A binder for this site on a bacterial probable nicotinate-nucleotide adenylyltransferase faces a mixed chemical problem. The helices and loops of the site are rich in arginine, yet hydrophobic side chains lie among the charges, so one small surface must accommodate both. The starting design, a 93-residue minibinder, approaches with its third and fourth helices. All structures and outcomes here are computed, with each mutation's effect inferred from a predicted complex rather than measured.

Target sequence: MKIGILGGSFNPIHIGHIRMGIEVLERLGLDRVELVPAKRPPHKDGSDILPFDLRLELVERAIVGIPGLGSNALEGERAGPSFTCDTLHCYQSRQPKSKISFILGASTFLELPSWRRGVEIPEMASLVVVNRWTASDKVAGFIADHWPGAEPQGEGKWVFSTGQTIDLLDIPRMDIKAGHIRRRWLEKRNLRFLVPQAVEAVLEEKAALVEESWGKRR

Starting binder, the initial lead: MKELEKELEELAEMAVNDELTEEEIGERLREIVEKYEEEGKEAGLKTKEDFVDKVFDLLVDALSKIAETNPDDQKIYDLVPLFVRILGEILEE

Predicted starting complex, target first:
């Protein structure tokens, strides 16, 4: 089974996340793409982050009825900060016969060595690097600098001796910002066409809880 | 800023009605940003990025108004990513 993992804060999930999942699923012929909310993102101060259970609910509502997309609550089952290496280990342990691909944006990929055990990640799971801007040469040079054992295969593909790969996918730029969505919500403006209707409905239903994280409306 | 809102509403309507190509949408958005950016600074939008974010907000508002008479229009859903892409290109100039 070929499974893509799209990690993120999802604060909140938006159409950009959903489109990325669909594009990777289809372009690489994956069996599933699972959206994995971070319990406590290690790179953020976290003062404006919704509770994990609410972010998970938003993801679940957003993907209802989309073939091949799923969610996974596994980071909510762990104590302590969310680290990608732990998530990948969990997937490998629970699904040892599946090929796991970790999906991330190109800008996030360029930060990968700063993550806990970040330089080890491309050998733990294959990577799908989604390029939302034309920076192919920067990505190639970055790979050569940090992983000299990755053999280029042409056309945005590299292979490790472990059999894991890095695939660079160009998709149309879609830089929808979760912070922009949060600002619109705080200003009592609608979120139509930025998030699925079901996501907006939950944010309205649970407005008091949302305010505890994002701030008072108006 | 009322004239900015009106021009963006007109642009959104033309785009929804297939009266403009993607290239024409891009040209009009570039012209609008050029025309109103300085007025935006006077209104407190201190950077080009702040102004472009405001333009995007107004476009989403315009699409939402159009959708009140055209619910579940896939064309409207497709326009949001297009606007995001074009405005991102304008920022990188």
């Amino acid at each position: 089974m070929k499974i893509g993992i799209l990690g993120g804060s999802f604060n909140p999930i938006h159409i950009g996340h959903i489109r990325m999942g669909i594009e990777v699923l289809e372009r690489l012929g994956l069996d599933r793409v699972e959206l994995v909310p971070a319990k406590r993102p290690p790179h953020k101060d976290g003062s404006d982050i919704l509770p994990f259970d609410l972010r998970l609910e938003l993801v679940e509502r957003a993907i209802v009825g989309i073939p091949g997309l799923g969610s996974n609550a596994l980071e909510g089952e762990r104590a302590g900060p969310s680290f990608t290496c732990d998530t990948l280990h969990c997937y490998q342990s629970r699904q040892p016969k599946s090929k796991i691909s970790f999906i991330l944006g190109a800008s996030t990929f360029l930060e990968l060595p700063s993550w806990r055990r970040g330089v080890e990640i491309p050998e733990m799971a294959s990577l799908v690097v989604v390029n939302r801007w034309t920076a192919s040469d920067k990505v190639a040079g970055f790979i050569a600098d940090h992983w000299p054992g990755a053999e280029p295969q042409g056309e945005g593909k590299w292979v490790f001796s472990t059999g894991q790969t890095i695939d660079l996918l160009d998709i149309p730029r879609m830089d929808i910002k979760a912070g922009h969505i949060r600002r619109r919500w705080l200003e009592k403006r609608n979120l139509r066409f930025l998030v699925p209707q079901a996501v907006e409905a939950v944010l309205e239903e649970k407005a008091a809880l949302v305010e505890e994280s994002w701030g008072k409306r108006r | 800023m009322k004239e900015l809102e009106k021009e963006l509403e007109e642009l959104a309507e033309m785009a929804v009605n297939d009266e403009l190509t993607e290239e024409e949408i891009g040209e009009r958005l570039r012209e609008i940003v050029e025309k109103y950016e300085e007025e935006g600074k006077e209104a407190g939008l201190k950077t080009k990025e702040d102004f472009v974010d405001k333009v995007f907000d107004l476009l989403v508002d315009a699409l939402s108004k159009i959708a009140e008479t055209n619910p579940d229009d896939q064309k409207i859903y497709d326009l949001v990513p297009l606007f995001v892409r074009i405005l991102g290109e304008i920022l990188e100039e």

Mutations always refer to the binder.

## D53K+D61K

Both aspartates lie on helix 3: D53 grazes target K177, H180 and R183, while D61 forms salt bridges with target R184 and R189. The mutant's predicted interaction is far weaker than the current lead's. It cannot be placed reliably on the target. Lysines facing this basic patch are probably repelled, although neither can be blamed individually.

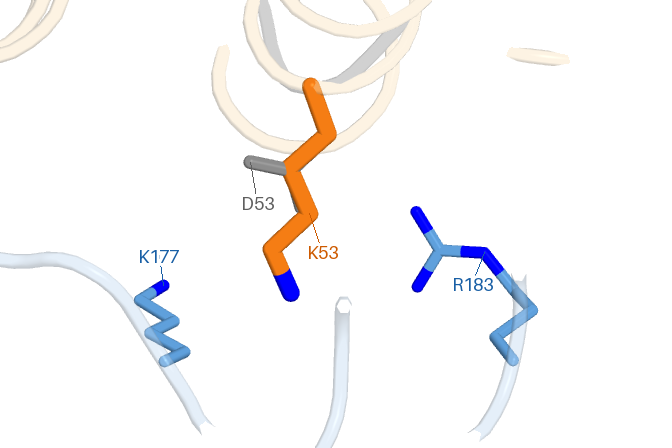
D53K, laid onto the earlier design's pose near target K177 and R183, with the old side chain gray, the new one orange and target residues blue. In every panel, a dashed line is a polar contact in that particular model; the text follows the consensus of the predictions, so the two can differ.

## P81L

P81, in helix 4, rests against target M174. With leucine here, interaction is predicted to be strongly favored, and the mutant becomes the current lead. L81 keeps M174 and also reaches target I15 and R19, while binder Y77 gains I15 and some helix 3 contacts with R184 and R189 lapse. The longer nonpolar side chain probably fills this patch better, and removing proline may also steady the helix.

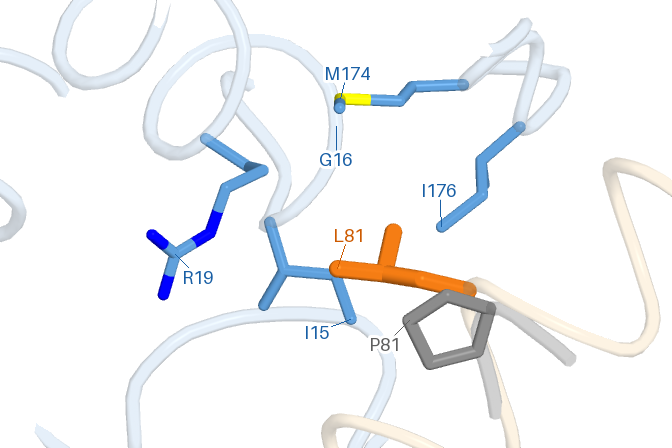
P81L with target I15, G16, R19, M174 and I176.

## A67D

A67, on helix 3, lies against target F193. Judged against the current lead, the mutant's modeled hold is much looser. D67 still touches F193 and even gains a salt bridge to target R192. Stripping water from a carboxylate beside an aromatic ring plausibly costs more than the ion pair returns.

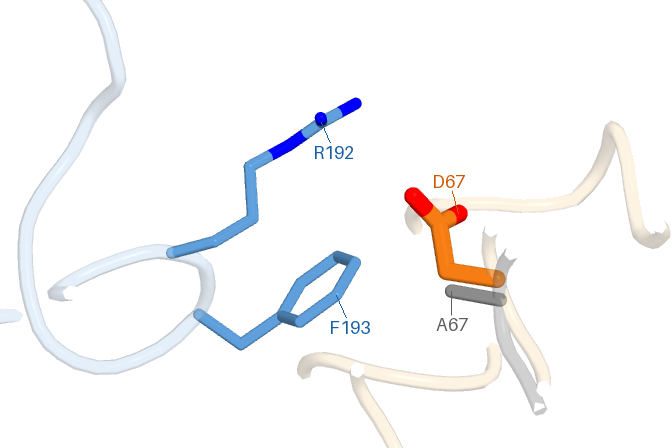
A67D with target R192 and F193.

## G88R

G88, on helix 4, makes only glancing contact with target R173. The substitution is roughly neutral for predicted affinity and is not retained. R88 packs against R173 but approaches target K177, so added contact and repulsion may cancel.

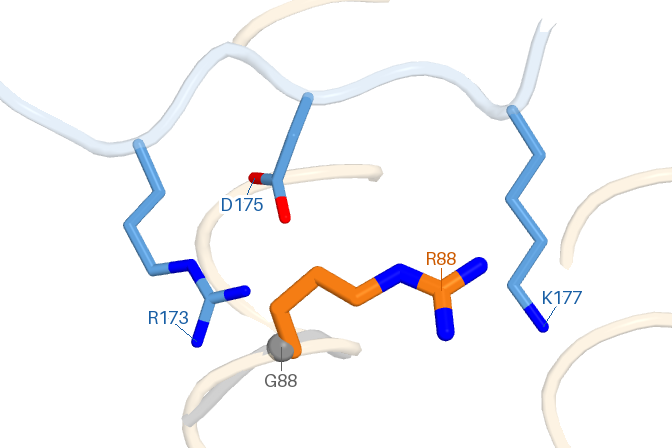
G88R with target R173, D175 and K177.

## D73H

D73, on helix 4, pairs with target R192 and touches F193. The mutant's computed affinity comes out about even with the current lead, which stays. Histidine preserves the F193 contact without the salt bridge, suggesting that a negative charge is dispensable here.

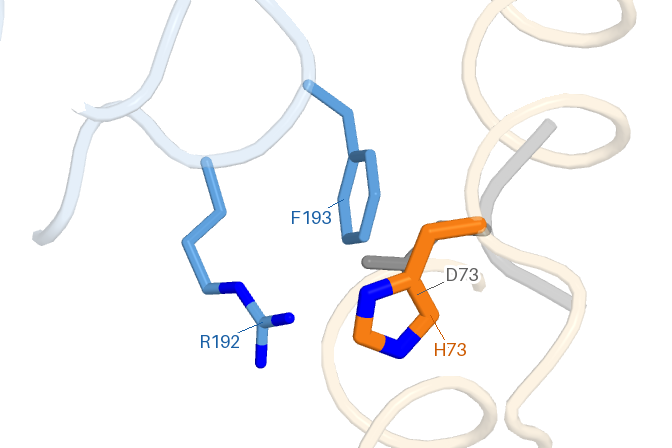
D73H with target R192 and F193.

## D57F+I76V

D57, on helix 3, touches target H180 and forms salt bridges with R184 and R189; I76, on helix 4, meets target F193. The comparison predicts a far worse binder than the current lead. F57 packs against target H180 and L194, binder F56 loses H180, and V76 still reaches F193. Losing the salt bridges is a plausible cause, but the shorter side chain at 76 may contribute.

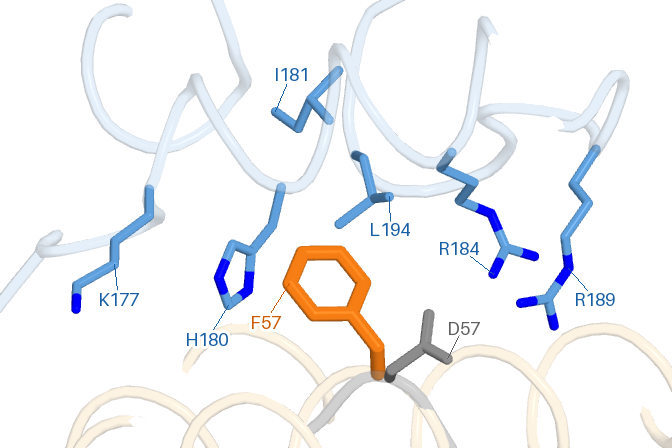
D57F with target K177, H180, I181, R184, R189 and L194.

## I76V+V80L

On helix 4, I76 contacts target F193 and V80 contacts target I15. The modeled interaction loses a great deal of strength against the current lead. Both new residues touch F193, leaving position 80 without its I15 contact. The redistributed bulk may fit poorly. I76V is common to this loss and the last, but is never tested alone.

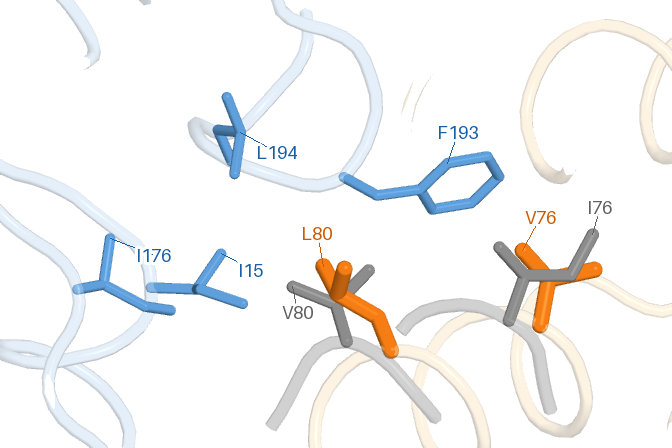
I76V+V80L with target I15, I176, F193 and L194.

## S64Q+D73H

S64, on helix 3, only brushes target N190, R192 and F193, while D73 pairs with R192 and touches F193. Interaction is predicted to be favored under this mutant, and both mutations enter the current lead. Q64 hydrogen-bonds to target R184 and the backbone of N190 and R192; H73 hydrogen-bonds to R192 and keeps F193. Since D73H alone changes little, the gain probably comes from glutamine's longer reach, perhaps assisted by the histidine.

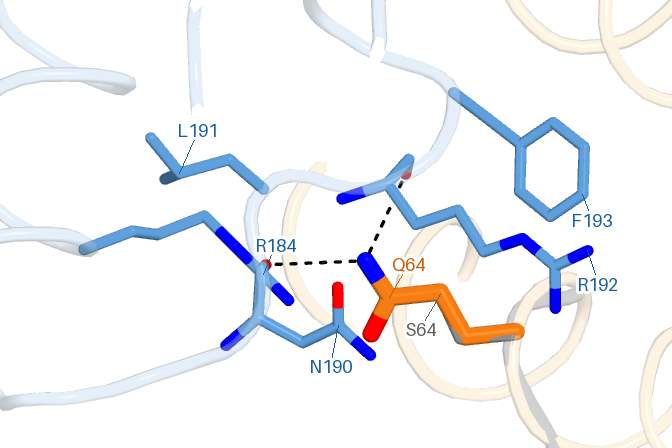
S64Q with target R184, N190, L191, R192 and F193.

## Q64S+V84L

Q64 carries the hydrogen bonds just described, and V84, on helix 4, packs against target M174 and I176. The mutant's predicted hold is far looser than the current lead's. Serine gives up those bonds, L84 contacts target D175 and I176, and binder G88 loses a backbone hydrogen bond to target R173. The result fits an important role for Q64, though the bulkier leucine may share responsibility.

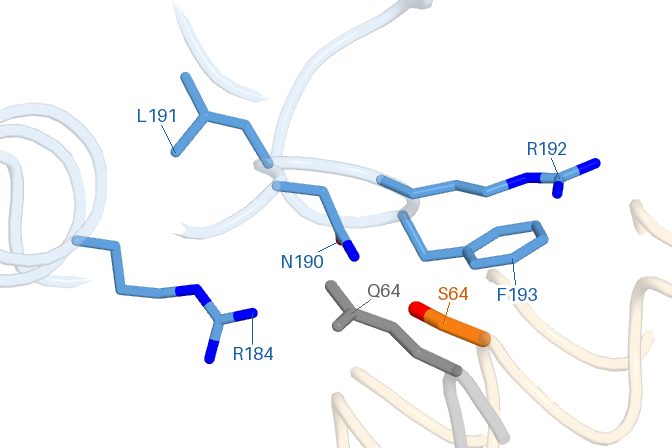
Q64S with target R184, N190, L191, R192 and F193.

## G88R in the new background

In the current lead, the backbone of G88 hydrogen-bonds to target R173. Arginine leaves predicted affinity essentially unchanged and is not adopted. R88 trades that bond for packing on R173, with any benefit perhaps offset by the positive charges of target R173 and K177.

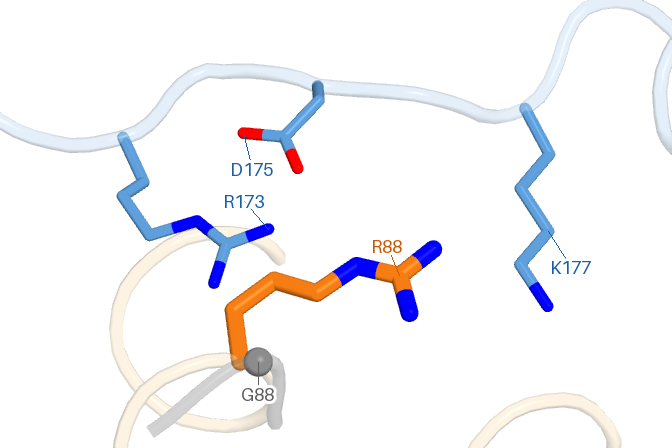
G88R with target R173, D175 and K177.

## E92D

E92, near the end of helix 4, forms a salt bridge with target R173. Expected affinity comes out level with the current lead, which is kept. The shorter aspartate makes the same bridge, presumably because the flexible arginine can adjust.

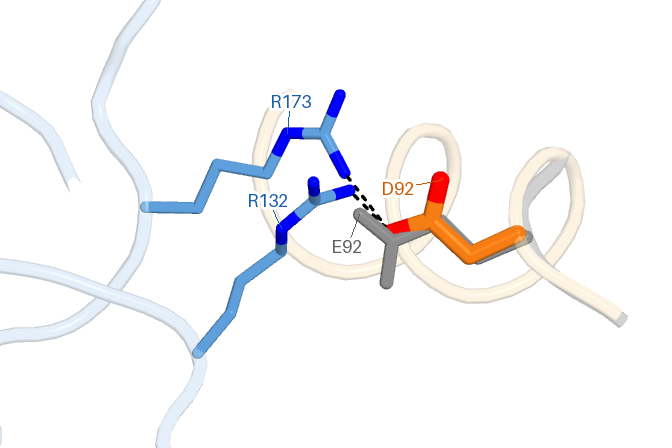
E92D with target R132 and R173.

## V84N

V84 sits against target M174 and I176. The computed comparison finds the mutant about equivalent, and valine stays. N84 packs against target D175 and I176 and hydrogen-bonds to their backbone, which may compensate for the lost nonpolar contact.

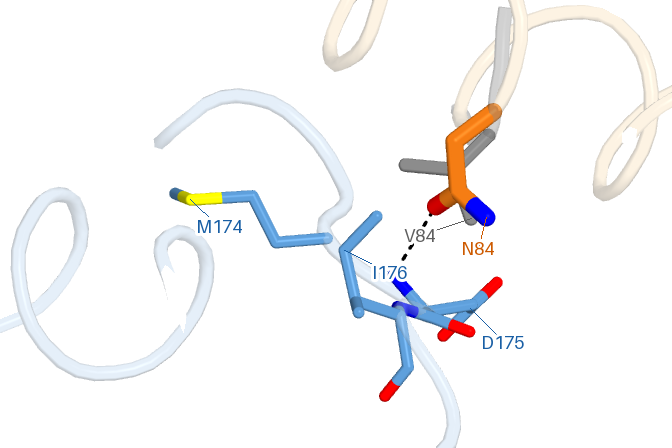
V84N with target M174, D175 and I176.

## N70F+E92D

N70 lies in a binder loop with no lasting target contact, while E92 pairs with target R173. The predicted interaction keeps roughly the strength of the current lead, and neither mutation is carried forward. F70 also finds no steady partner, and D92 now touches target W133 instead. The R173 salt bridge therefore seems to matter little.

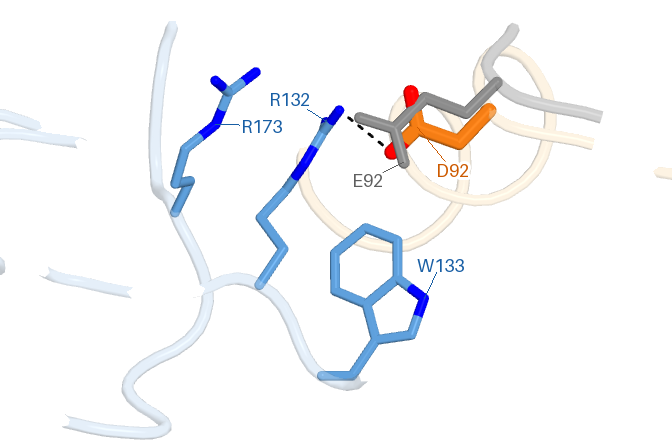
E92D with target R132, W133 and R173.

## G88R+E92D

G88 and E92 both engage target R173, through backbone and side chain respectively. Under this mutant, interaction is expected to be largely unaffected, so the current lead stands. D92 retains the salt bridge, while R88 packs on R173 and D175 and hydrogen-bonds to the D175 backbone. Nearby positive charges on target R173 and K177 may again offset these contacts.

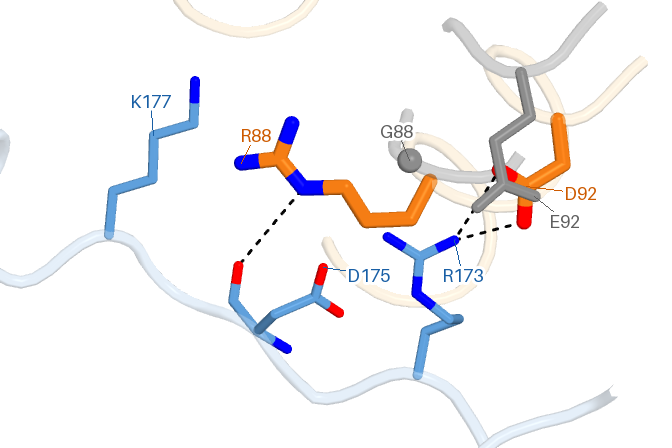
G88R+E92D with target R173, D175 and K177.

## L91E

L91, on helix 4, has no consistent partner on the target. The mutant's modeled hold is neither appreciably firmer nor looser, and leucine remains. E91 gains a salt bridge with target K177, but such a pair probably adds little where water competes for both charges.

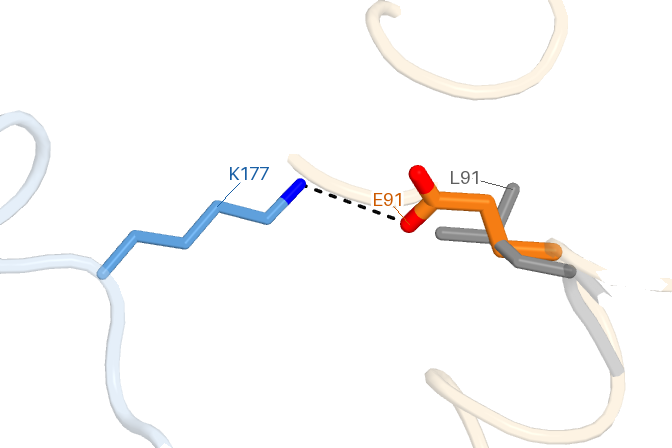
L91E with target K177.

## E89D

E89, on helix 4, forms a salt bridge with target R132. Shortening it is about neutral for predicted affinity and is not adopted. D89 keeps the bridge, while binder V84 loses target I176 and G88 loses its bond to R173, apparently at little cost.

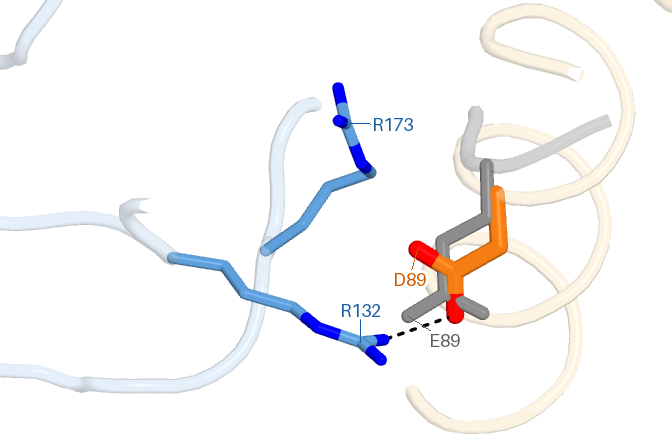
E89D with target R132 and R173.

## G88Q

G88 contributes its backbone hydrogen bond to target R173. Set against the current lead, computed affinity comes out about even, and glycine stays. Q88 packs against R173 instead. Because an uncharged side chain fares no better than arginine, general tolerance explains this position more simply than canceling charge effects do.

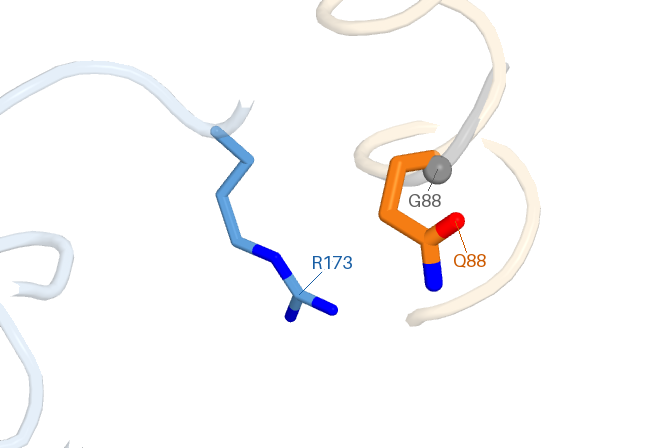
G88Q with target R173.

## What the target wants

The best design overall carries S64Q+D73H+P81L. It has a confidently modeled interface and is predicted to bind far better than the starting design.

Final binder: MKELEKELEELAEMAVNDELTEEEIGERLREIVEKYEEEGKEAGLKTKEDFVDKVFDLLVDALQKIAETNPDHQKIYDLVLLFVRILGEILEE

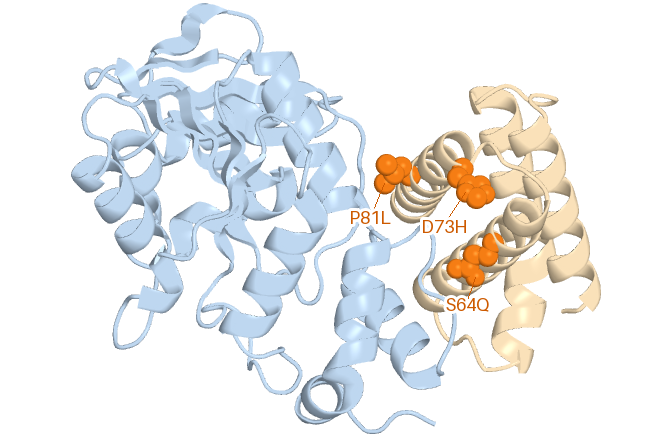
The final complex, with the target pale blue, the binder pale orange and side chains that differ from the start as orange spheres.

The predictions favor a hydrophobic center bordered by well-placed polar groups. Leucine at binder position 81, against target I15 and R19, gives the clearest single gain. Binder A67, I76, Y77 and V80 cover target F193 and I15, and F56 and V60 cover L194. On helix 3, the predictions support keeping D53 near target K177, D57 and D61 opposite R184 and R189, and a glutamine at 64 to reach the target's loop backbone, although this evidence comes from paired mutations.

Position 73 accepts aspartate or histidine, and 84 accepts valine or asparagine. Positions 88, 89, 91 and 92 tolerate every change tried, without benefit. The predictions argue against lysines facing the basic patch, a carboxylate at 67 beside target F193, and the tested pairs that replace D57 or Q64 or rearrange the packing at 76 and 80. An added salt bridge is not by itself a reason to expect tighter binding.